# Shaping a nanobody against SpoVG

The target, septation protein SpoVG from Phytoplasma: MGTFENEDSQSNLQVTNVKVNLYPNSKTRLRGKASITLNDCFVVHGIKIIEGERSLFIAMPSTKNSKGVYIDIAHPITQETRQMIEEECKKVFQEVTENNSQLEGNGPIEDDILSV

The starting binder, a nanobody: EVQLVESGGGLVQAGGSLRLFCAASGFSLSDYNVAWLRQAPGKRREWVAYIDVLEETNYADSVRDRFTISRDNAKNTVSLQMNSLKPEDTAIYFCAALDGRRGGARDREDLYQHWGQGTQVTVSS

The predicted pose of the binder on its target:
Amino acid sequence: MGTFENEDSQSNLQVTNVKVNLYPNSKTRLRGKASITLNDCFVVHGIKIIEGERSLFIAMPSTKNSKGVYIDIAHPITQETRQMIEEECKKVFQEVTENNSQLEGNGPIEDDILSV
Amino acid sequence: EVQLVESGGGLVQAGGSLRLFCAASGFSLSDYNVAWLRQAPGKRREWVAYIDVLEETNYADSVRDRFTISRDNAKNTVSLQMNSLKPEDTAIYFCAALDGRRGGARDREDLYQHWGQGTQVTVSS
Repeated sequence: MGTFENEDSQSNLQVTNVKVNLYPNSKTRLRGKASITLNDCFVVHGIKIIEGERSLFIAMPSTKNSKGVYIDIAHPITQETRQMIEEECKKVFQEVTENNSQLEGNGPIEDDILSV
Repeated sequence: EVQLVESGGGLVQAGGSLRLFCAASGFSLSDYNVAWLRQAPGKRREWVAYIDVLEETNYADSVRDRFTISRDNAKNTVSLQMNSLKPEDTAIYFCAALDGRRGGARDREDLYQHWGQGTQVTVSS
């Protein structure tokens, strides 16, 4: 039971940075793309942020193999990790979207000429 | 109840066309990637065409330029237009759905969550 070095030195996988590029004019349900940094030392690009029927979800990046079949090039293998990555990407997507909305002046201030 | 049901199969002469449909009931195809696969007698099942949630498409080399996959999310269907059919296209055709969160597992049949029962396409010479 006592491989204390493995437990003490084992780091949890953490998303330590997220960059989101918005696609507000997309003709599809693509809303953005994300790049994530894991544990400050590994980057995954090309994560798609997609407007699902009920909520946003992410799709992991994929590439076409020599037979023309797409395969994931980076993906979580546990549901816990998939949910964690998705939640971090969605959080930053919402923050970026809110900032753009505020910069465009389309926030909750709707009737400037009818101030009370 | 969750179902995928294929339709549109049949007998056609070489050089002819068929359109297959895959209809979902009990769930929405909108957030799924969808593949058509086929199995000829005595052969392994092989993928044929794929369409993702963003309508990006991919085809096996053997059907490229002859087959067209499309989706209609409002009707909850995916279709496969098959033109210039050849006897080697004779097979049972299956549609299968993969969660849109899984971008690149098309050749892993064990990851597809919903399967139709198949529709027979027979191309006579």

The site lies mostly on strands and loops. The target's I50 and F57 form a hydrophobic patch flanked by R29 and E53. Its stretch from K64 to D72 offers lysines, a tyrosine and exposed backbone, while its I58, M60, H75 and P76 lie near R82 on a helix.

All structures and binding outcomes here are computed predictions, with no experiment behind them. Numbering is sequential along each chain rather than by an antibody scheme. Each step mutates the template, meaning the best binder so far, and residues belong to the binder unless marked as the target's.

## The hydrophobic patch and the CDR3 contacts

Step 1 is L54N/G104F. L54 rests against target T28, R29, L30 and I50, and the backbone of G104 hydrogen-bonds to target D72. Predicted binding strength seems far lower than for the template, which stays. The variant has no reliable placement, so either a polar residue on a hydrophobic surface or a ring crowding a backbone contact could be responsible.

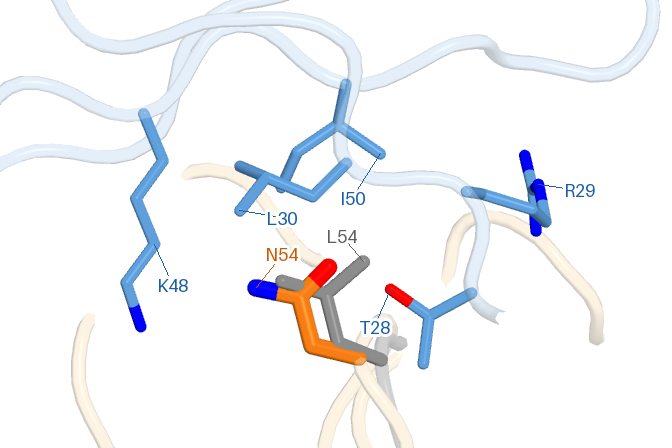
L54N beside target T28, R29, L30 and I50, with the old side chain gray, the new one orange and target residues blue. The close-ups each come from a single predicted structure, whose polar contacts are dashed; the text goes by what most predictions agree on, which may be fewer bonds.

Step 2 is V53F/N58G. V53 touches target I50 and F57, while N58 only grazes target Y70. Predicted affinity goes up, and the variant becomes the template. F53 keeps the valine's partners, reaches target A59 and makes a backbone hydrogen bond to target R29, while G58 skims target K64 and G68.

The binder also shifts, bringing W47 onto target K67 and Y50 onto target V69 and Y70. R101 loses a salt bridge to target E86, and G103 a hydrogen bond to target D72. Fuller coverage of the patch may help, but the two mutations cannot be separated.

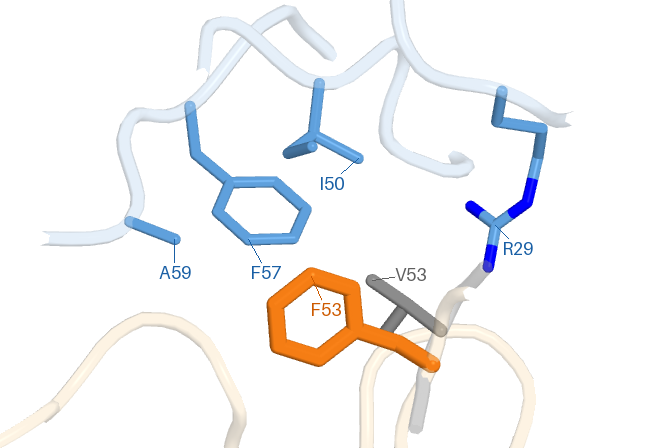
V53F with target R29, I50, F57 and A59.

Step 3 is R101G/R106K. R101 lies on target F57 and hydrogen-bonds to target S55 and R82. R106 touches target Y70 and forms a salt bridge with target D72. The computed effect on binding is strongly unfavorable, and the template stands. K106 preserves both contacts, whereas G101 hardly reaches the target, so losing the R101 side chain is the likelier cause.

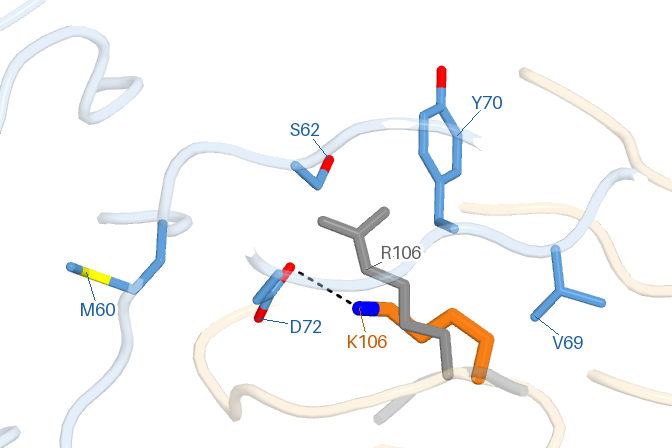
R106K with target V69, Y70 and D72.

Step 4 is G103F, at a glycine that only brushes target D72 and R82. Against the template, the predicted binding advantage goes to the variant, which is carried forward. F103 nestles among target I58, M60, H75, P76 and R82. This mutation stands alone and earns the credit, probably because its ring buries surface that glycine leaves uncovered.

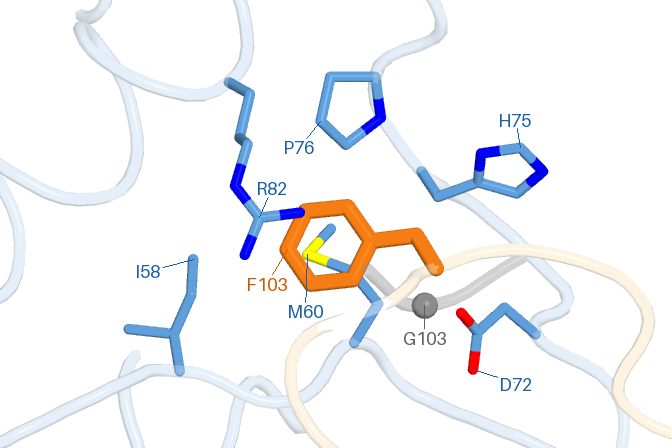
G103F with target I58, M60, H75, P76 and R82.

Step 5 is F53I/Y59W/R101G/G104A. F53 covers target I50 and F57, and Y59 grazes target K67 and G68. R101 contacts target F57 and R82, and G104 bonds to target D72. Modelled binding strength appears far below the template's, so all four mutations are dropped. No dependable pose emerges, leaving no contacts from which to assign blame.

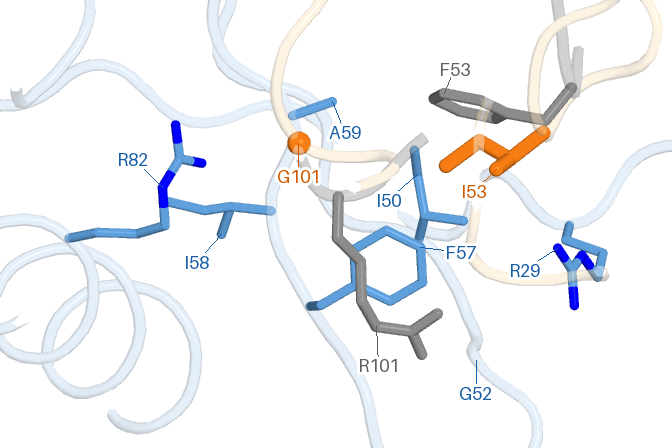
R101G and F53I with target I50, F57 and R82.

## CDR1 and the strand around target D72

Step 6 is S28R/G104A. S28 hydrogen-bonds to target E53, and G104 pairs with the backbone of target D72. Predicted affinity drops sharply, and the template is unchanged. Arginine might seem a natural partner for glutamate, but the variant cannot be placed with confidence, and either mutation could account for the loss.

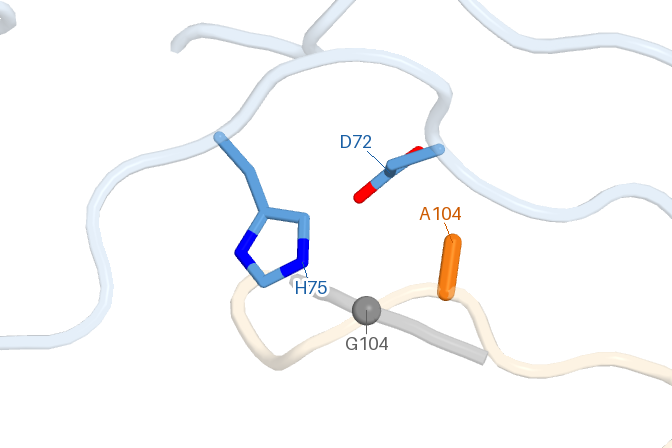
G104A with target D72 and H75, the variant laid onto the earlier design's pose.

Step 7 is S30Y/Y59A. S30 bonds through its backbone to target R29, while Y59 lightly touches target K67 and G68. The predicted effect on binding is favorable, and both mutations enter the template. Y30 keeps the backbone bond and adds packing against target R29, G52 and E53, while A59 remains peripheral. The added packing is a plausible explanation, though removing the bulk of Y59 may also matter.

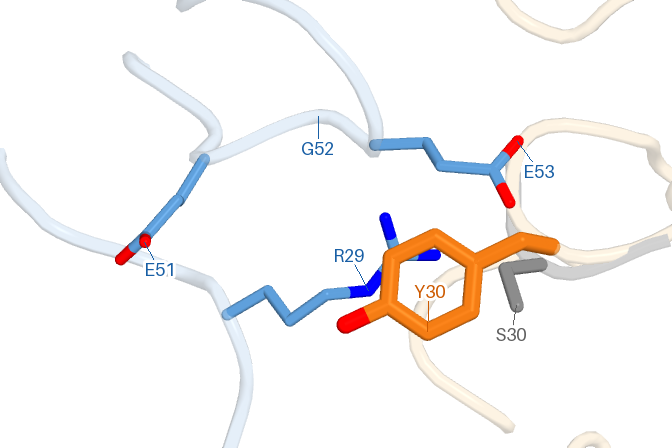
S30Y with target R29, G52 and E53.

Step 8 is G104A/R106Q. Both old residues engage target D72, G104 by its backbone and R106 by its charge, and R106 also leans on target Y70. In modelled binding, the template has the advantage and is kept. A104 touches target A59 and retains one hydrogen bond to target D72, but loses the backbone pairing. Q106 bonds to the backbone of target Y70 and has no salt bridge. F103 also leaves target I58, suggesting that CDR3 sits less snugly.

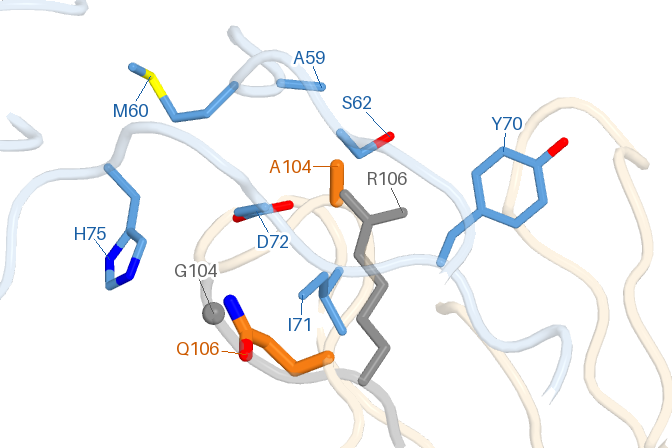
G104A and R106Q with target A59, Y70 and D72.

Step 9 is Y30S/G58A. Y30 lies across target R29, G52 and E53, and G58 skims target K64 and G68. Expected binding strength seems lower than for the template, so neither mutation is kept. S30 retains the backbone bond but packs only against target E53. A58 meets target G68, while W47 loses target K67 and D107 loses target I71. The cost could come from the missing ring or from a new methyl group nudging the binder.

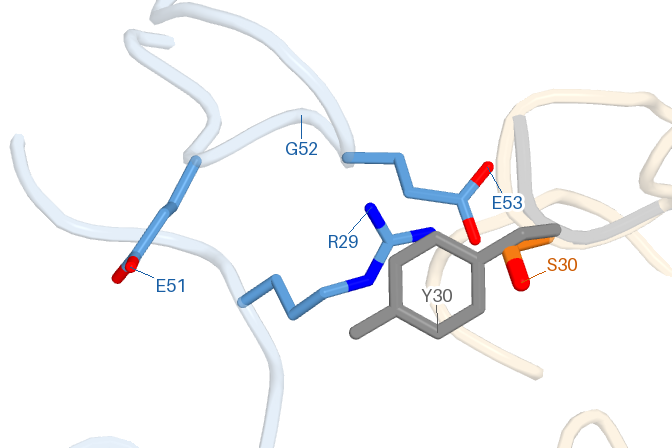
Y30S with target R29, G52 and E53.

## CDR2 and CDR3 across the site

Step 10 is A59G/F103K. A59 sits at the fringe of target K67 and G68, while F103 contacts target I58, M60, H75, P76 and R82. Computed affinity goes down, and the template holds. G59 stays at the fringe. K103 loses target I58 and M60 and brings a positive charge near target R82, so poorer packing and repulsion are the likely reasons.

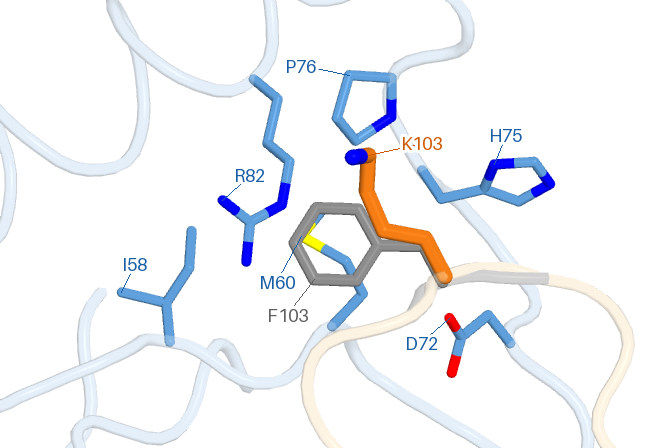
F103K with target I58, M60, H75, P76 and R82.

Step 11 is E55G/T57F/A59E/L98I. E55 and L98 have no stable target contact, T57 makes a backbone hydrogen bond to target K64, and A59 brushes target K67 and G68. The modelled effect on binding is favorable, and all four mutations join the template.

The new residues touch the target lightly or not at all. Elsewhere, F53 gains packing on target R29, A60 meets target K67, and R106 bonds to the backbone of target Y70. The benefit may be indirect, through loop shape or the attraction of E59 to nearby target lysines, but the contacts single out no mutation.

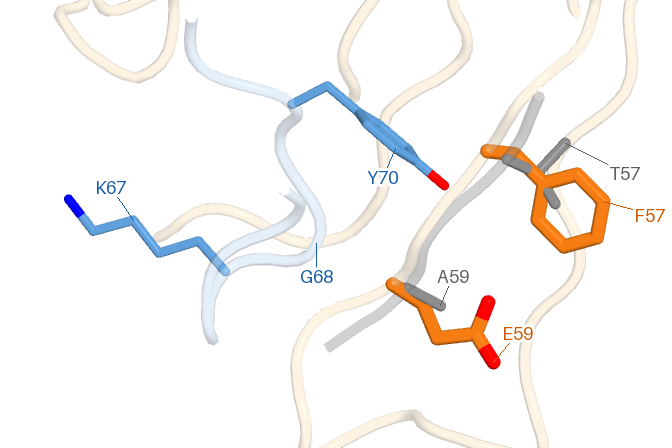
T57F and A59E with target K67, G68 and Y70.

Step 12 is Y30S/R106Q. Y30 rests on target R29 and E53, and R106 holds the backbone of target Y70 and the charge of target D72. Predicted binding is roughly a tie, so the template remains. S30 hydrogen-bonds to target E53. Q106 packs against target Y70 and I71 and hydrogen-bonds to target D72, although G104 loses its backbone pairing there.

New polar contacts may offset those lost. Both mutations are tolerated together here, which points toward G104A and G58A as the liabilities in steps 8 and 9, with the caution that the template has since changed.

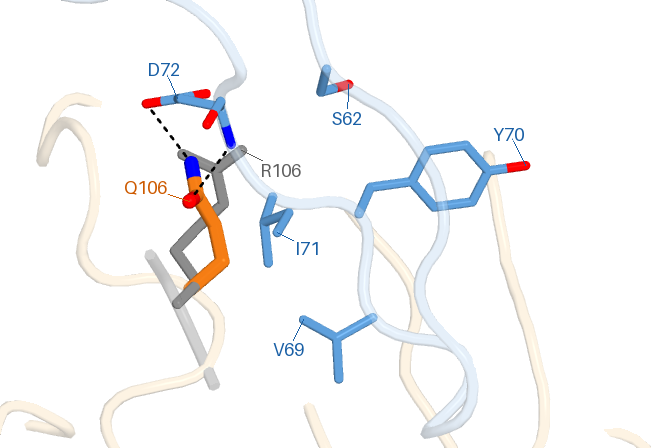
R106Q with target Y70, I71 and D72.

Step 13 is L54G/G104D. L54 sits against target R29 and I50, and G104 bonds to target D72. Predicted binding strength looks far lower than for the template, and the pair is discarded. G54 scarcely reaches target R29, D104 only grazes target D72, and F103 slips off target I58 and M60. Both mutations offer plausible causes: one removes hydrophobic packing, and the other sets an acid beside an acid.

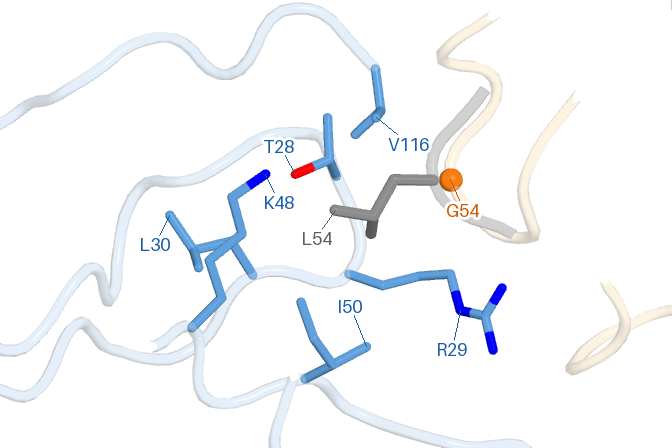
L54G with target T28, R29, L30 and I50.

Step 14 is L54Y/G58R. L54 contacts target R29 and I50, while G58 lies just within reach of target K64, G68 and Y70. Modelled affinity falls steeply, leaving the template in place. Y54 keeps only target I50, and R58 puts its positive charge near target K64. Y50 and E56 both lose target Y70, and A60 loses target K67. Repulsion, added bulk or both may be displacing CDR2.

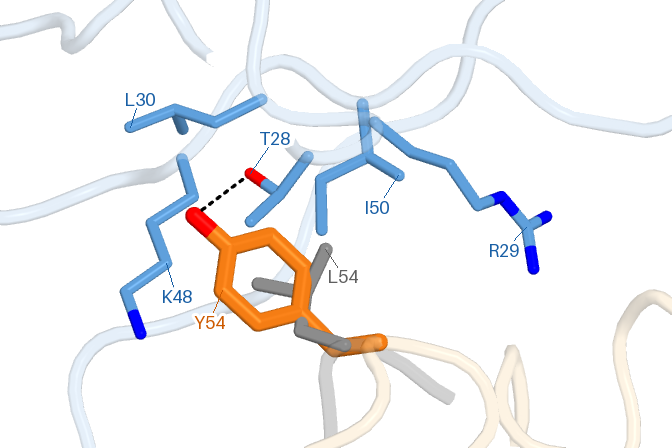
L54Y with target T28, R29, L30 and I50.

Step 15 is G104K, at the glycine whose backbone bonds to target D72. The computed effect on binding is strongly unfavorable, and the template is retained. K104 touches target Y70 but loses the bonds to target D72, and F53, A60 and F103 each lose a contact. Even a charge complementary to the aspartate fares poorly, which suggests that this position needs glycine's small size or backbone freedom.

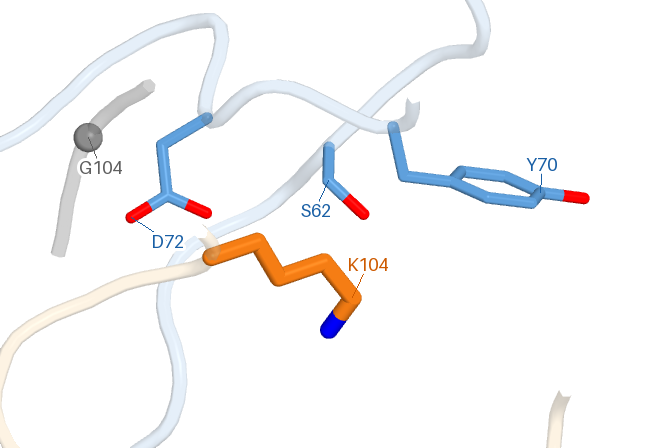
G104K with target S62, Y70 and D72, the old binder laid onto the new pose.

## The whole interface

The best design is the template from step 11, predicted to bind far better than the start, with a confidently modelled interface. It carries S30Y/V53F/E55G/T57F/N58G/Y59E/L98I/G103F.

Its sequence: EVQLVESGGGLVQAGGSLRLFCAASGFSLYDYNVAWLRQAPGKRREWVAYIDFLGEFGEADSVRDRFTISRDNAKNTVSLQMNSLKPEDTAIYFCAAIDGRRFGARDREDLYQHWGQGTQVTVSS

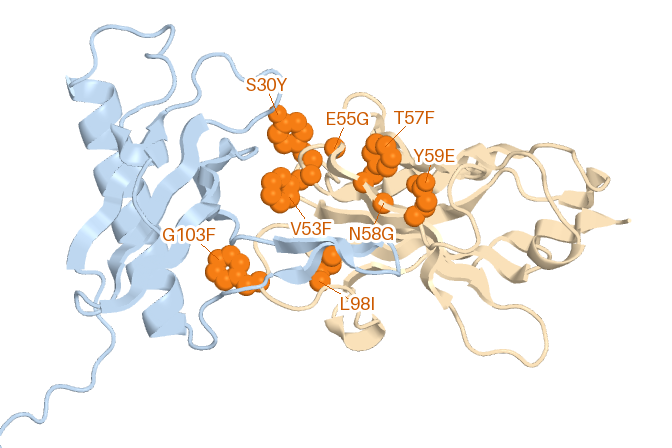
The final complex, with the target pale blue, the binder pale orange and side chains that differ from the start as orange spheres.

The predictions favor an aromatic residue followed by glycine in CDR3: F103 against target I58, M60, H75, P76 and R82, and G104 close to target D72. These two preferences have support from single mutations. Combined mutations also point to hydrophobic F53 and L54 over target I50, the long side chain of R101 on target F57, and glycine at position 58. Positions 30 and 106 seem more permissive, since serine and glutamine together do about as well as tyrosine and arginine. Around this core, acidic D31 and D107 pair with target R29 and K67, and aromatic W47 and Y50 cover target V69, though no step tests them.

The predictions argue against any of the tried side chains at position 104, against replacing L54 or stripping R101 to glycine, and against positive charge at positions 58 and 103, where the target already presents K64 and R82.